Biochemist: The target is an HTH merR-type domain-containing protein from unclassified Chloroflexota, with this sequence: MAANYRKRDSLPARMLTVSEVAEVLHVHPNTVRAWSRSGLLKAYRVGYRQDRRFKLQDINEFLISKQM

The starting nanobody, numbered sequentially rather than by an antibody scheme, is: QVQLQESGGGLVQPGGSLRLSCAASGLTVDYRGMGWFRQAPGKEREFVAMILLRIDLTDYADSVKGRFTISRDNGKNTVYLQMDSLKPEDTAVYYCAALSGGIVYSTEEEDYASWGQGTQVTVSS

Predicted starting complex, target first:
């Protein structure tokens, strides 16, 4: 159900998945997962499956701190 | 050096449409987003819309939601602003801008590093 997530017009629509973060930052998804595990990039677990989600503001702060 | 060039401005009647274009050159992978701002006479420049280039995630100012659409050209560094149902209060100079290379999202003009020269949009009967 990928196309309709945005239509709910909520905060989750503004959070990125692991794969989206990887695409935006030009890194492998496993790198994003490693950053999440180490606490360098804050992740939120959402829903029953506990999928990782990332806020745009947290990605900004991460990039500024790492000068990527 | 990033260079931005807007086009497509003009005079239009209320209820009309215009499509602005912004051609970008010199973008590197560090420039992850682009946006549109506008400045009406006597007012501060305000955010209109932005797009994250690689995933096409968009955001809009409340005043233009449902009427304006930001998009990009596939495979090219051109961003568009489709403006429908134009109102006199949309009259402004519209600027294309590129987000600073160290961030992925902002609605604040100070976070945009490169700017076009602006294109005038006038909505008048």

Structural biologist: Every structure and effect on binding here comes from computation, not experiment.

Biochemist: The first round changes the binder's arginine 32 to leucine, leucine 57 to tryptophan, glycine 102 to threonine and valine 104 to leucine. What happens?

Structural biologist: The variant is expected to be a far weaker binder. Originally, Arg32 in CDR1 rests against target Val24 and Leu25 and hydrogen-bonds to the Val24 backbone. Val104 in CDR3 contacts target Val24 and Ile59, while binder Leu57 and Gly102 only graze the surface. The variant cannot be placed reliably, and no single edit can be blamed.

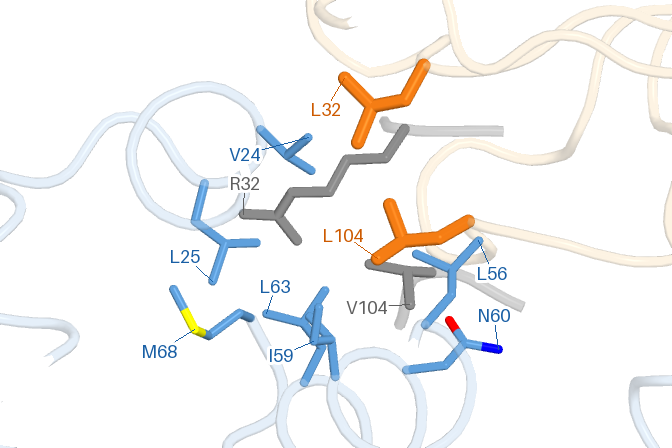
Valine 104 to leucine and arginine 32 to leucine, with old side chains gray, new ones orange, and target residues including Val24, Leu25 and Ile59 blue. In every panel, a dashed line is a polar contact in that particular model; the text counts only contacts that most of the models share.

Biochemist: What about arginine 54 to tyrosine, in CDR2?

Structural biologist: Predicted binding is about unchanged, so arginine stays. Tyrosine gives up a salt bridge and a backbone hydrogen bond to target Glu23, plus contact with Val24, but still lies against Glu23 and His26. That suggests the charge is dispensable.

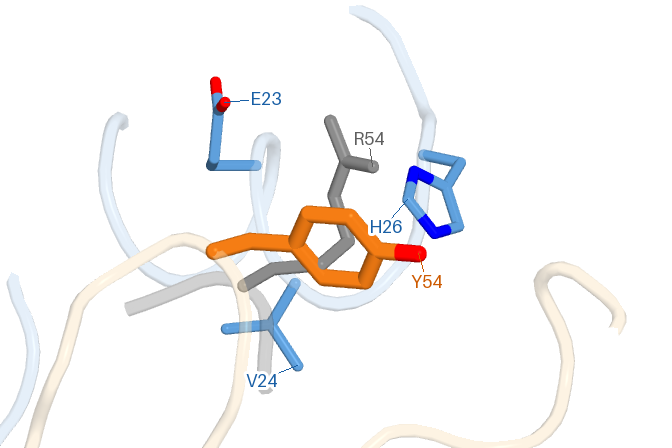
Arginine 54 to tyrosine, beside target Glu23, Val24 and His26.

Biochemist: And isoleucine 55 to phenylalanine, tyrosine 105 to leucine and glutamate 108 to aspartate together?

Structural biologist: They are computed to be strongly unfavorable, leaving no trustworthy model of the complex. Beforehand, Ile55 in CDR2 nestles among target Leu16, Glu20, Glu23 and Val24. In CDR3, Tyr105 leans on target Leu56 and hydrogen-bonds through its backbone to Asn60, while binder Glu108 has no lasting contact.

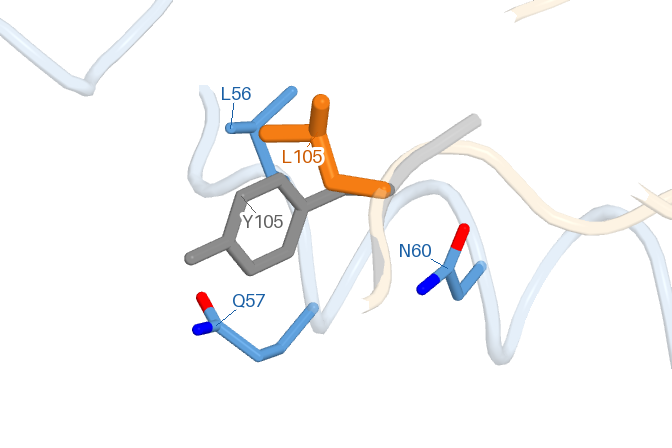
Tyrosine 105 to leucine, overlaid on the earlier pose near target Leu56 and Asn60.

Biochemist: How does isoleucine 55 to phenylalanine fare alone?

Structural biologist: It is predicted to weaken binding greatly, again with no dependable placement. Both side chains are hydrophobic, so the likely problem is shape: a broad, rigid ring may not fit where isoleucine does. This edit could account for the previous result, though that doesn't clear its companions.

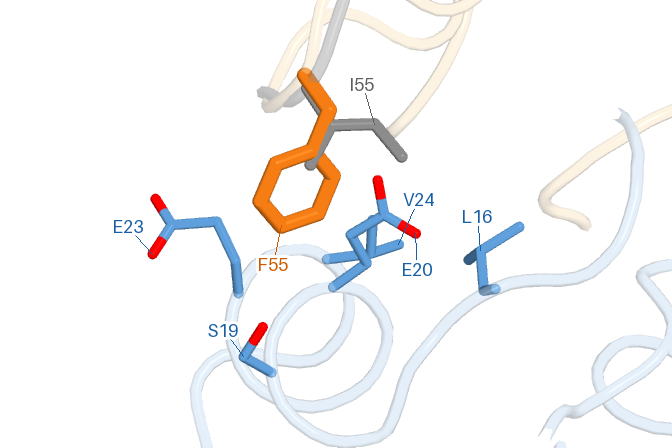
Isoleucine 55 to phenylalanine, overlaid on the earlier pose among target Leu16, Glu20, Glu23 and Val24.

Biochemist: What does isoleucine 103 to leucine do in CDR3?

Structural biologist: The predicted effect is positive, and this becomes the running best. Both isomers touch Asn60 and Ile64 on a target helix, so the contacts don't explain the gain. Perhaps branching farther from the backbone fits that surface better.

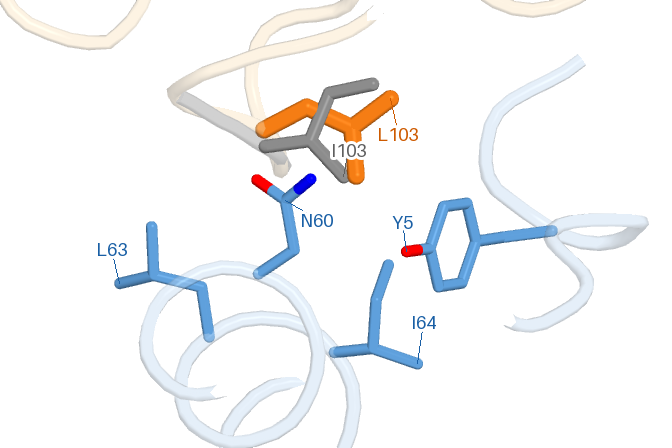
Isoleucine 103 to leucine near target Asn60 and Ile64, with the old binder overlaid on the new pose.

Biochemist: On that design, what about threonine 107 to arginine?

Structural biologist: The score is essentially level, so the edit isn't kept. This CDR3 threonine only brushes Ser10 in a target loop, whereas arginine rests on it and hydrogen-bonds to its backbone. An added hydrogen bond need not pay, possibly because water serves equally well.

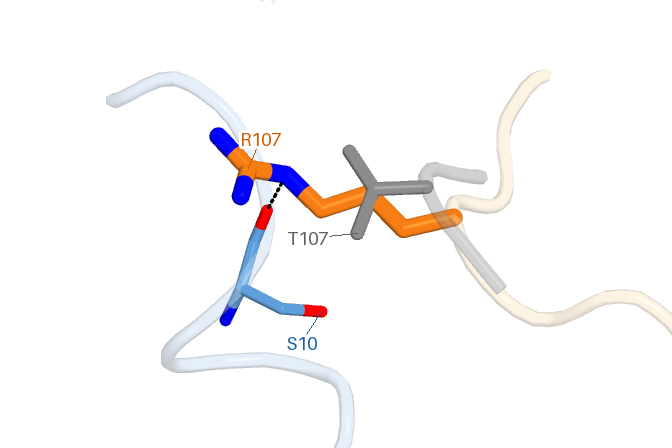
Threonine 107 to arginine, beside target Ser10.

Biochemist: Next come arginine 54 to leucine, valine 104 to methionine, glutamate 110 to tyrosine and aspartate 111 to glutamate. The result?

Structural biologist: The combination is far inferior by the score, and its position on the target is uncertain. Leucine cannot reproduce the polar bonds to target Glu23, and methionine might crowd the space by target Val24, Leu56 and Ile59. Binder Glu110 and Asp111 have no stable contacts to lose. None of these edits is isolated here.

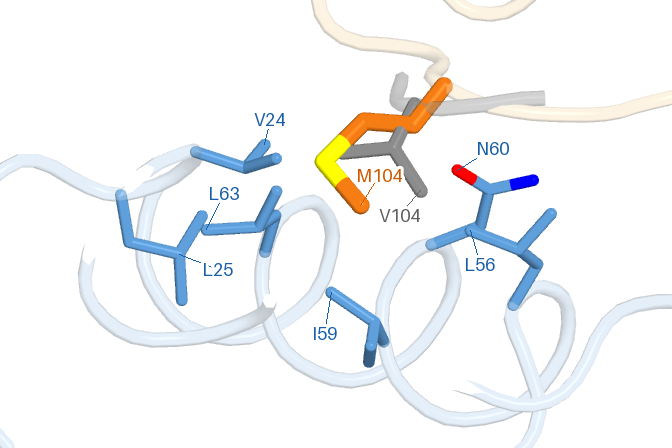
Valine 104 to methionine, near target Val24, Leu56 and Ile59.

Biochemist: And arginine 54 to asparagine alone?

Structural biologist: That is expected to be a weaker binder. Asparagine keeps the hydrogen bond to the target's Glu23 backbone and adds one to His26, but loses the salt bridge and the packing against both. Since uncharged tyrosine is tolerated, I infer that the lost packing matters more than the lost charge.

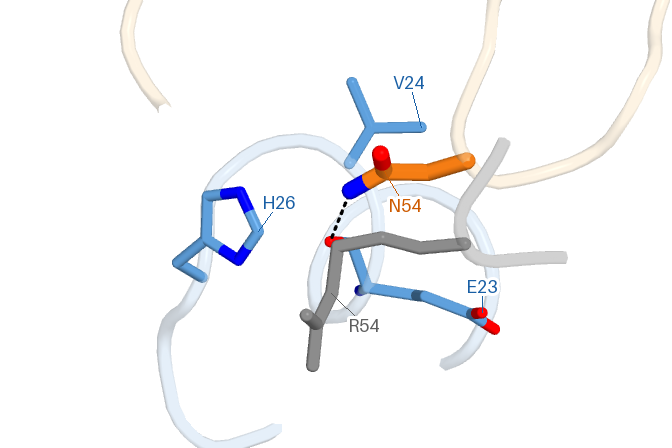
Arginine 54 to asparagine, beside target Glu23 and His26.

Biochemist: What follows from glycine 33 to alanine, glycine 101 to lysine, glycine 102 to serine and threonine 107 to arginine?

Structural biologist: Together they are predicted to strengthen binding, and all enter the running best. Arg107 contacts and hydrogen-bonds to target Ser10. Ala33 makes no steady contact, while Lys101 and Ser102 skim the target helix around Gln67, as the glycines do. Binder Arg32 also gains contact with target Leu63 and loses its hydrogen bond to Val24. Replacing glycines may stiffen the loops, but the credit cannot be assigned.

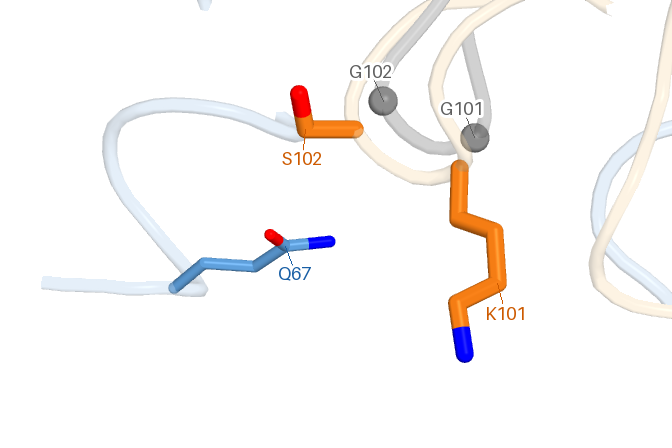
Glycine 102 to serine and glycine 101 to lysine, near target Gln67.

Biochemist: How about aspartate 30 to arginine, in CDR1?

Structural biologist: The charge reversal is computed to be roughly neutral and isn't adopted. Neither side chain holds a contact with the target, though binder Arg54 slips off target Val24.

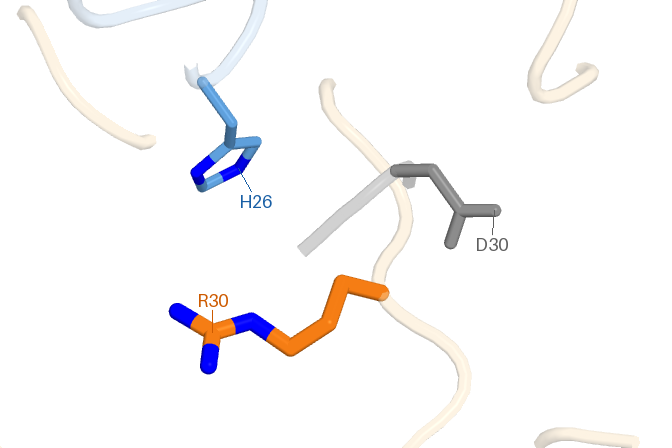
Aspartate 30 to arginine near target His26, with the old binder overlaid on the new pose.

Biochemist: And arginine 32 to asparagine, in the same loop?

Structural biologist: Here the predicted effect is negative. Arginine lies across target Val24, Leu25 and Leu63, whereas asparagine scarcely reaches Val24 and Leu63. Arginine's long hydrocarbon stem probably covers this hydrophobic patch in a way a short polar side chain cannot.

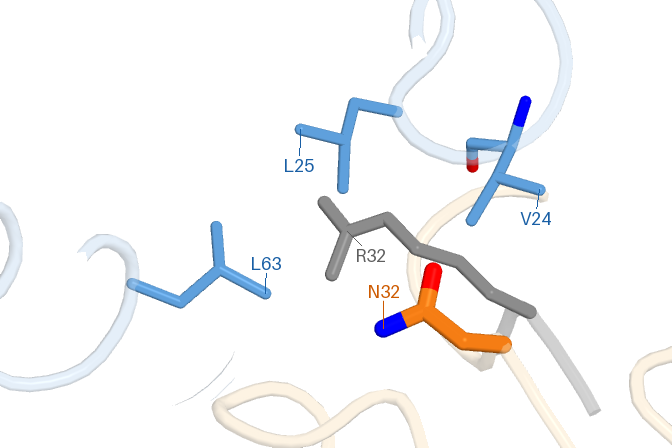
Arginine 32 to asparagine, by target Val24, Leu25 and Leu63.

Biochemist: What about lysine 101 to glycine, leucine 103 to isoleucine and arginine 107 to threonine, all reversions?

Structural biologist: They are computed to be unfavorable, so the running best stands. The contacts with target Ser10 and the light touch on Gln67 disappear, and binder Arg32 leaves target Leu63. The result agrees with the earlier preference for Leu103, although this round doesn't separate the causes.

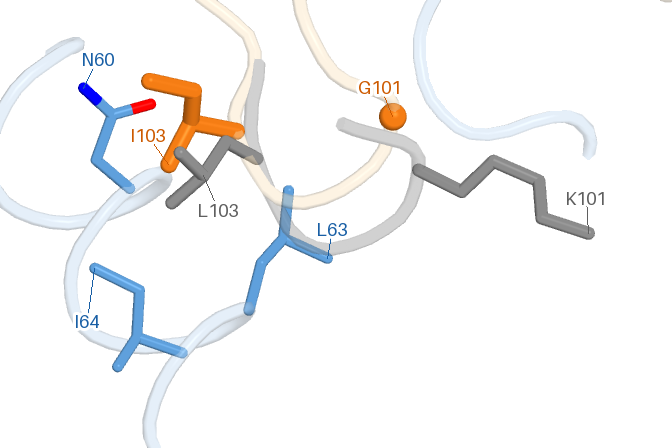
Leucine 103 to isoleucine and lysine 101 to glycine, near target Asn60, Leu63 and Ile64.

Biochemist: How do aspartate 30 to arginine, tyrosine 31 to asparagine and valine 104 to alanine fare?

Structural biologist: That design is superior by the score and becomes the running best. Ala104 keeps its backbone hydrogen bond to target Asn60 but gives up packing against Val24 and Ile59. Arg30 just reaches target Gln67, and position 31 still has no steady partner. Binder Arg32 regains its hydrogen bond to the target's Val24 backbone while leaving Leu25, and binder Leu52 and Arg54 come off Val24. With so much packing lost, the contacts hardly explain the gain. Alanine may let the loops settle differently, but it isn't tested alone.

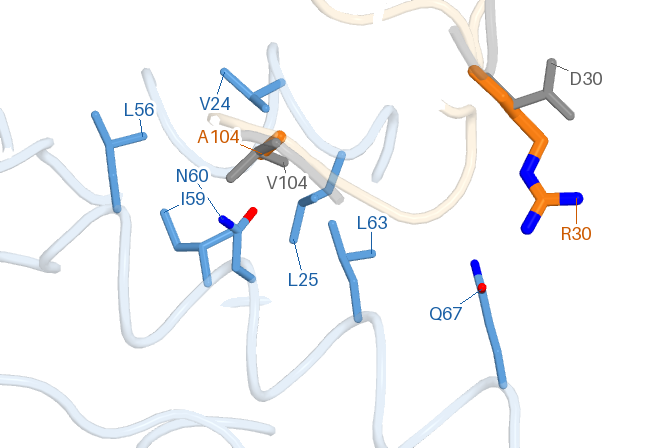
Valine 104 to alanine and aspartate 30 to arginine, with target Val24, Ile59, Asn60 and Gln67.

Biochemist: And serine 102 to glycine, leucine 103 to valine and alanine 104 to leucine?

Structural biologist: They are predicted to weaken binding sharply. Leu104 gains contact with target Val24, Leu56 and Ile59, yet the shorter Val103 loses target Ile64 and only grazes Asn60 and Leu63. Position 102 stays in light contact, and binder Arg32 loses its hydrogen bond to Val24 again. Extra bulk at 104 may displace its neighbors, or valine may simply be too short at 103.

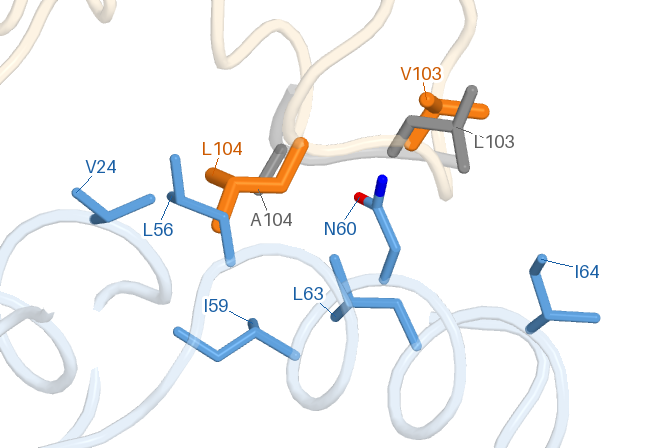
Alanine 104 to leucine and leucine 103 to valine, among target Val24, Ile59, Asn60 and Ile64.

Biochemist: What of aspartate 59 to valine, leucine 103 to tyrosine and tyrosine 105 to arginine?

Structural biologist: This is expected to be a much weaker binder, with no convincing bound arrangement. Binder Asp59 only skims target Ser10 and Pro12, but Leu103 sits on target Asn60 and Ile64, and Tyr105 covers target Leu11, Pro12 and Leu56. A large ring at 103 or a charge on the nonpolar patch under 105 could each be responsible.

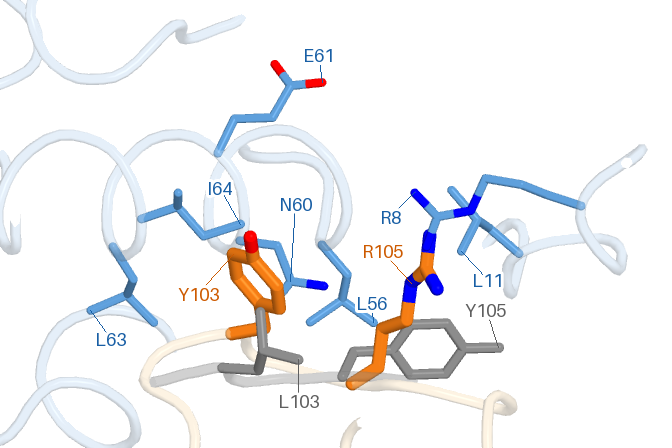
Tyrosine 105 to arginine and leucine 103 to tyrosine, overlaid on the earlier pose near target Leu11, Leu56, Asn60 and Ile64.

Biochemist: How about valine 29 to phenylalanine, aspartate 59 to glutamate and serine 102 to alanine?

Structural biologist: Predicted binding hardly moves, and none is kept. In CDR1, Phe29 meets target His26 just as valine does. Glu59 brushes target Ala13 instead of Ser10 and Pro12, and Ala102 retains faint contact with target Leu63 and Ile64.

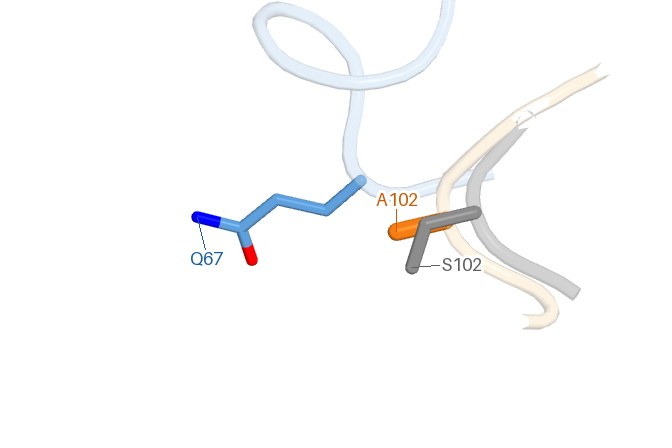
Serine 102 to alanine, near target Gln67.

Biochemist: And arginine 107 to leucine, glutamate 108 to arginine and glutamate 110 to tyrosine?

Structural biologist: By the score it is about even, so the running best is unchanged. Leu107 trades a hydrogen bond to the target's Ser10 backbone for packing against that residue. Positions 108 and 110 remain without steady partners, and binder Leu52 regains target Val24.

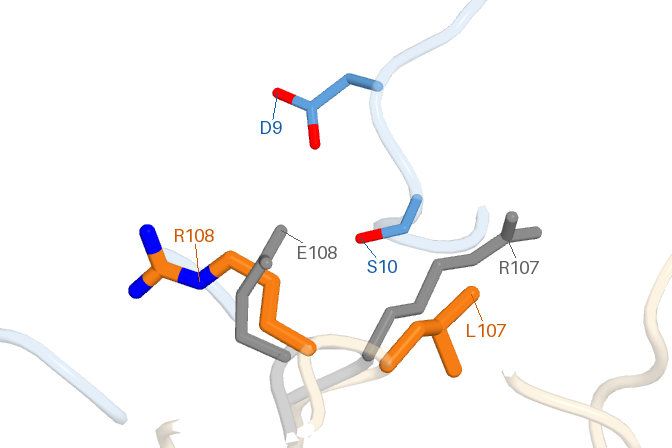
Arginine 107 to leucine and glutamate 108 to arginine, near target Asp9 and Ser10.

Biochemist: Which design is best overall?

Structural biologist: The one from round thirteen, expected to be a far stronger binder than the start, with a confidently modelled interface. It carries Arg30, Asn31, Ala33, Lys101, Ser102, Leu103, Ala104 and Arg107: QVQLQESGGGLVQPGGSLRLSCAASGLTVRNRAMGWFRQAPGKEREFVAMILLRIDLTDYADSVKGRFTISRDNGKNTVYLQMDSLKPEDTAVYYCAALSKSLAYSREEEDYASWGQGTQVTVSS

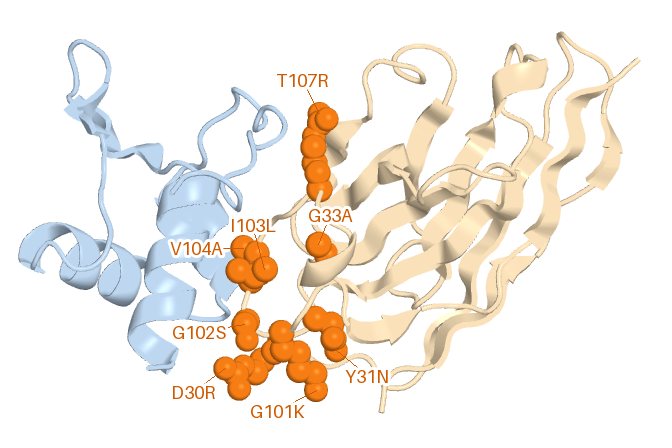
The final complex, with the target pale blue, the binder pale orange, and side chains that differ from the start as orange spheres.

Biochemist: So what does this target want from a binder?

Structural biologist: The predictions favor a CDR3 whose backbone at 104 and 105 hydrogen-bonds to target Asn60, with leucine at 103 against target Ile64 and tyrosine at 105 over target Leu11, Pro12 and Leu56. Around target Glu23, Val24 and His26, they favor isoleucine at binder position 55, a long side chain such as arginine at 32, and one large enough to pack at 54, whether arginine or tyrosine. Binder positions 29, 30 and 107 appear more permissive.

They disfavor phenylalanine at 55 and short, polar asparagine at 32 or 54. Less certainly, since the evidence comes from combined edits, they favor keeping 104 small and avoiding valine or tyrosine at 103 and leucine or arginine at 105.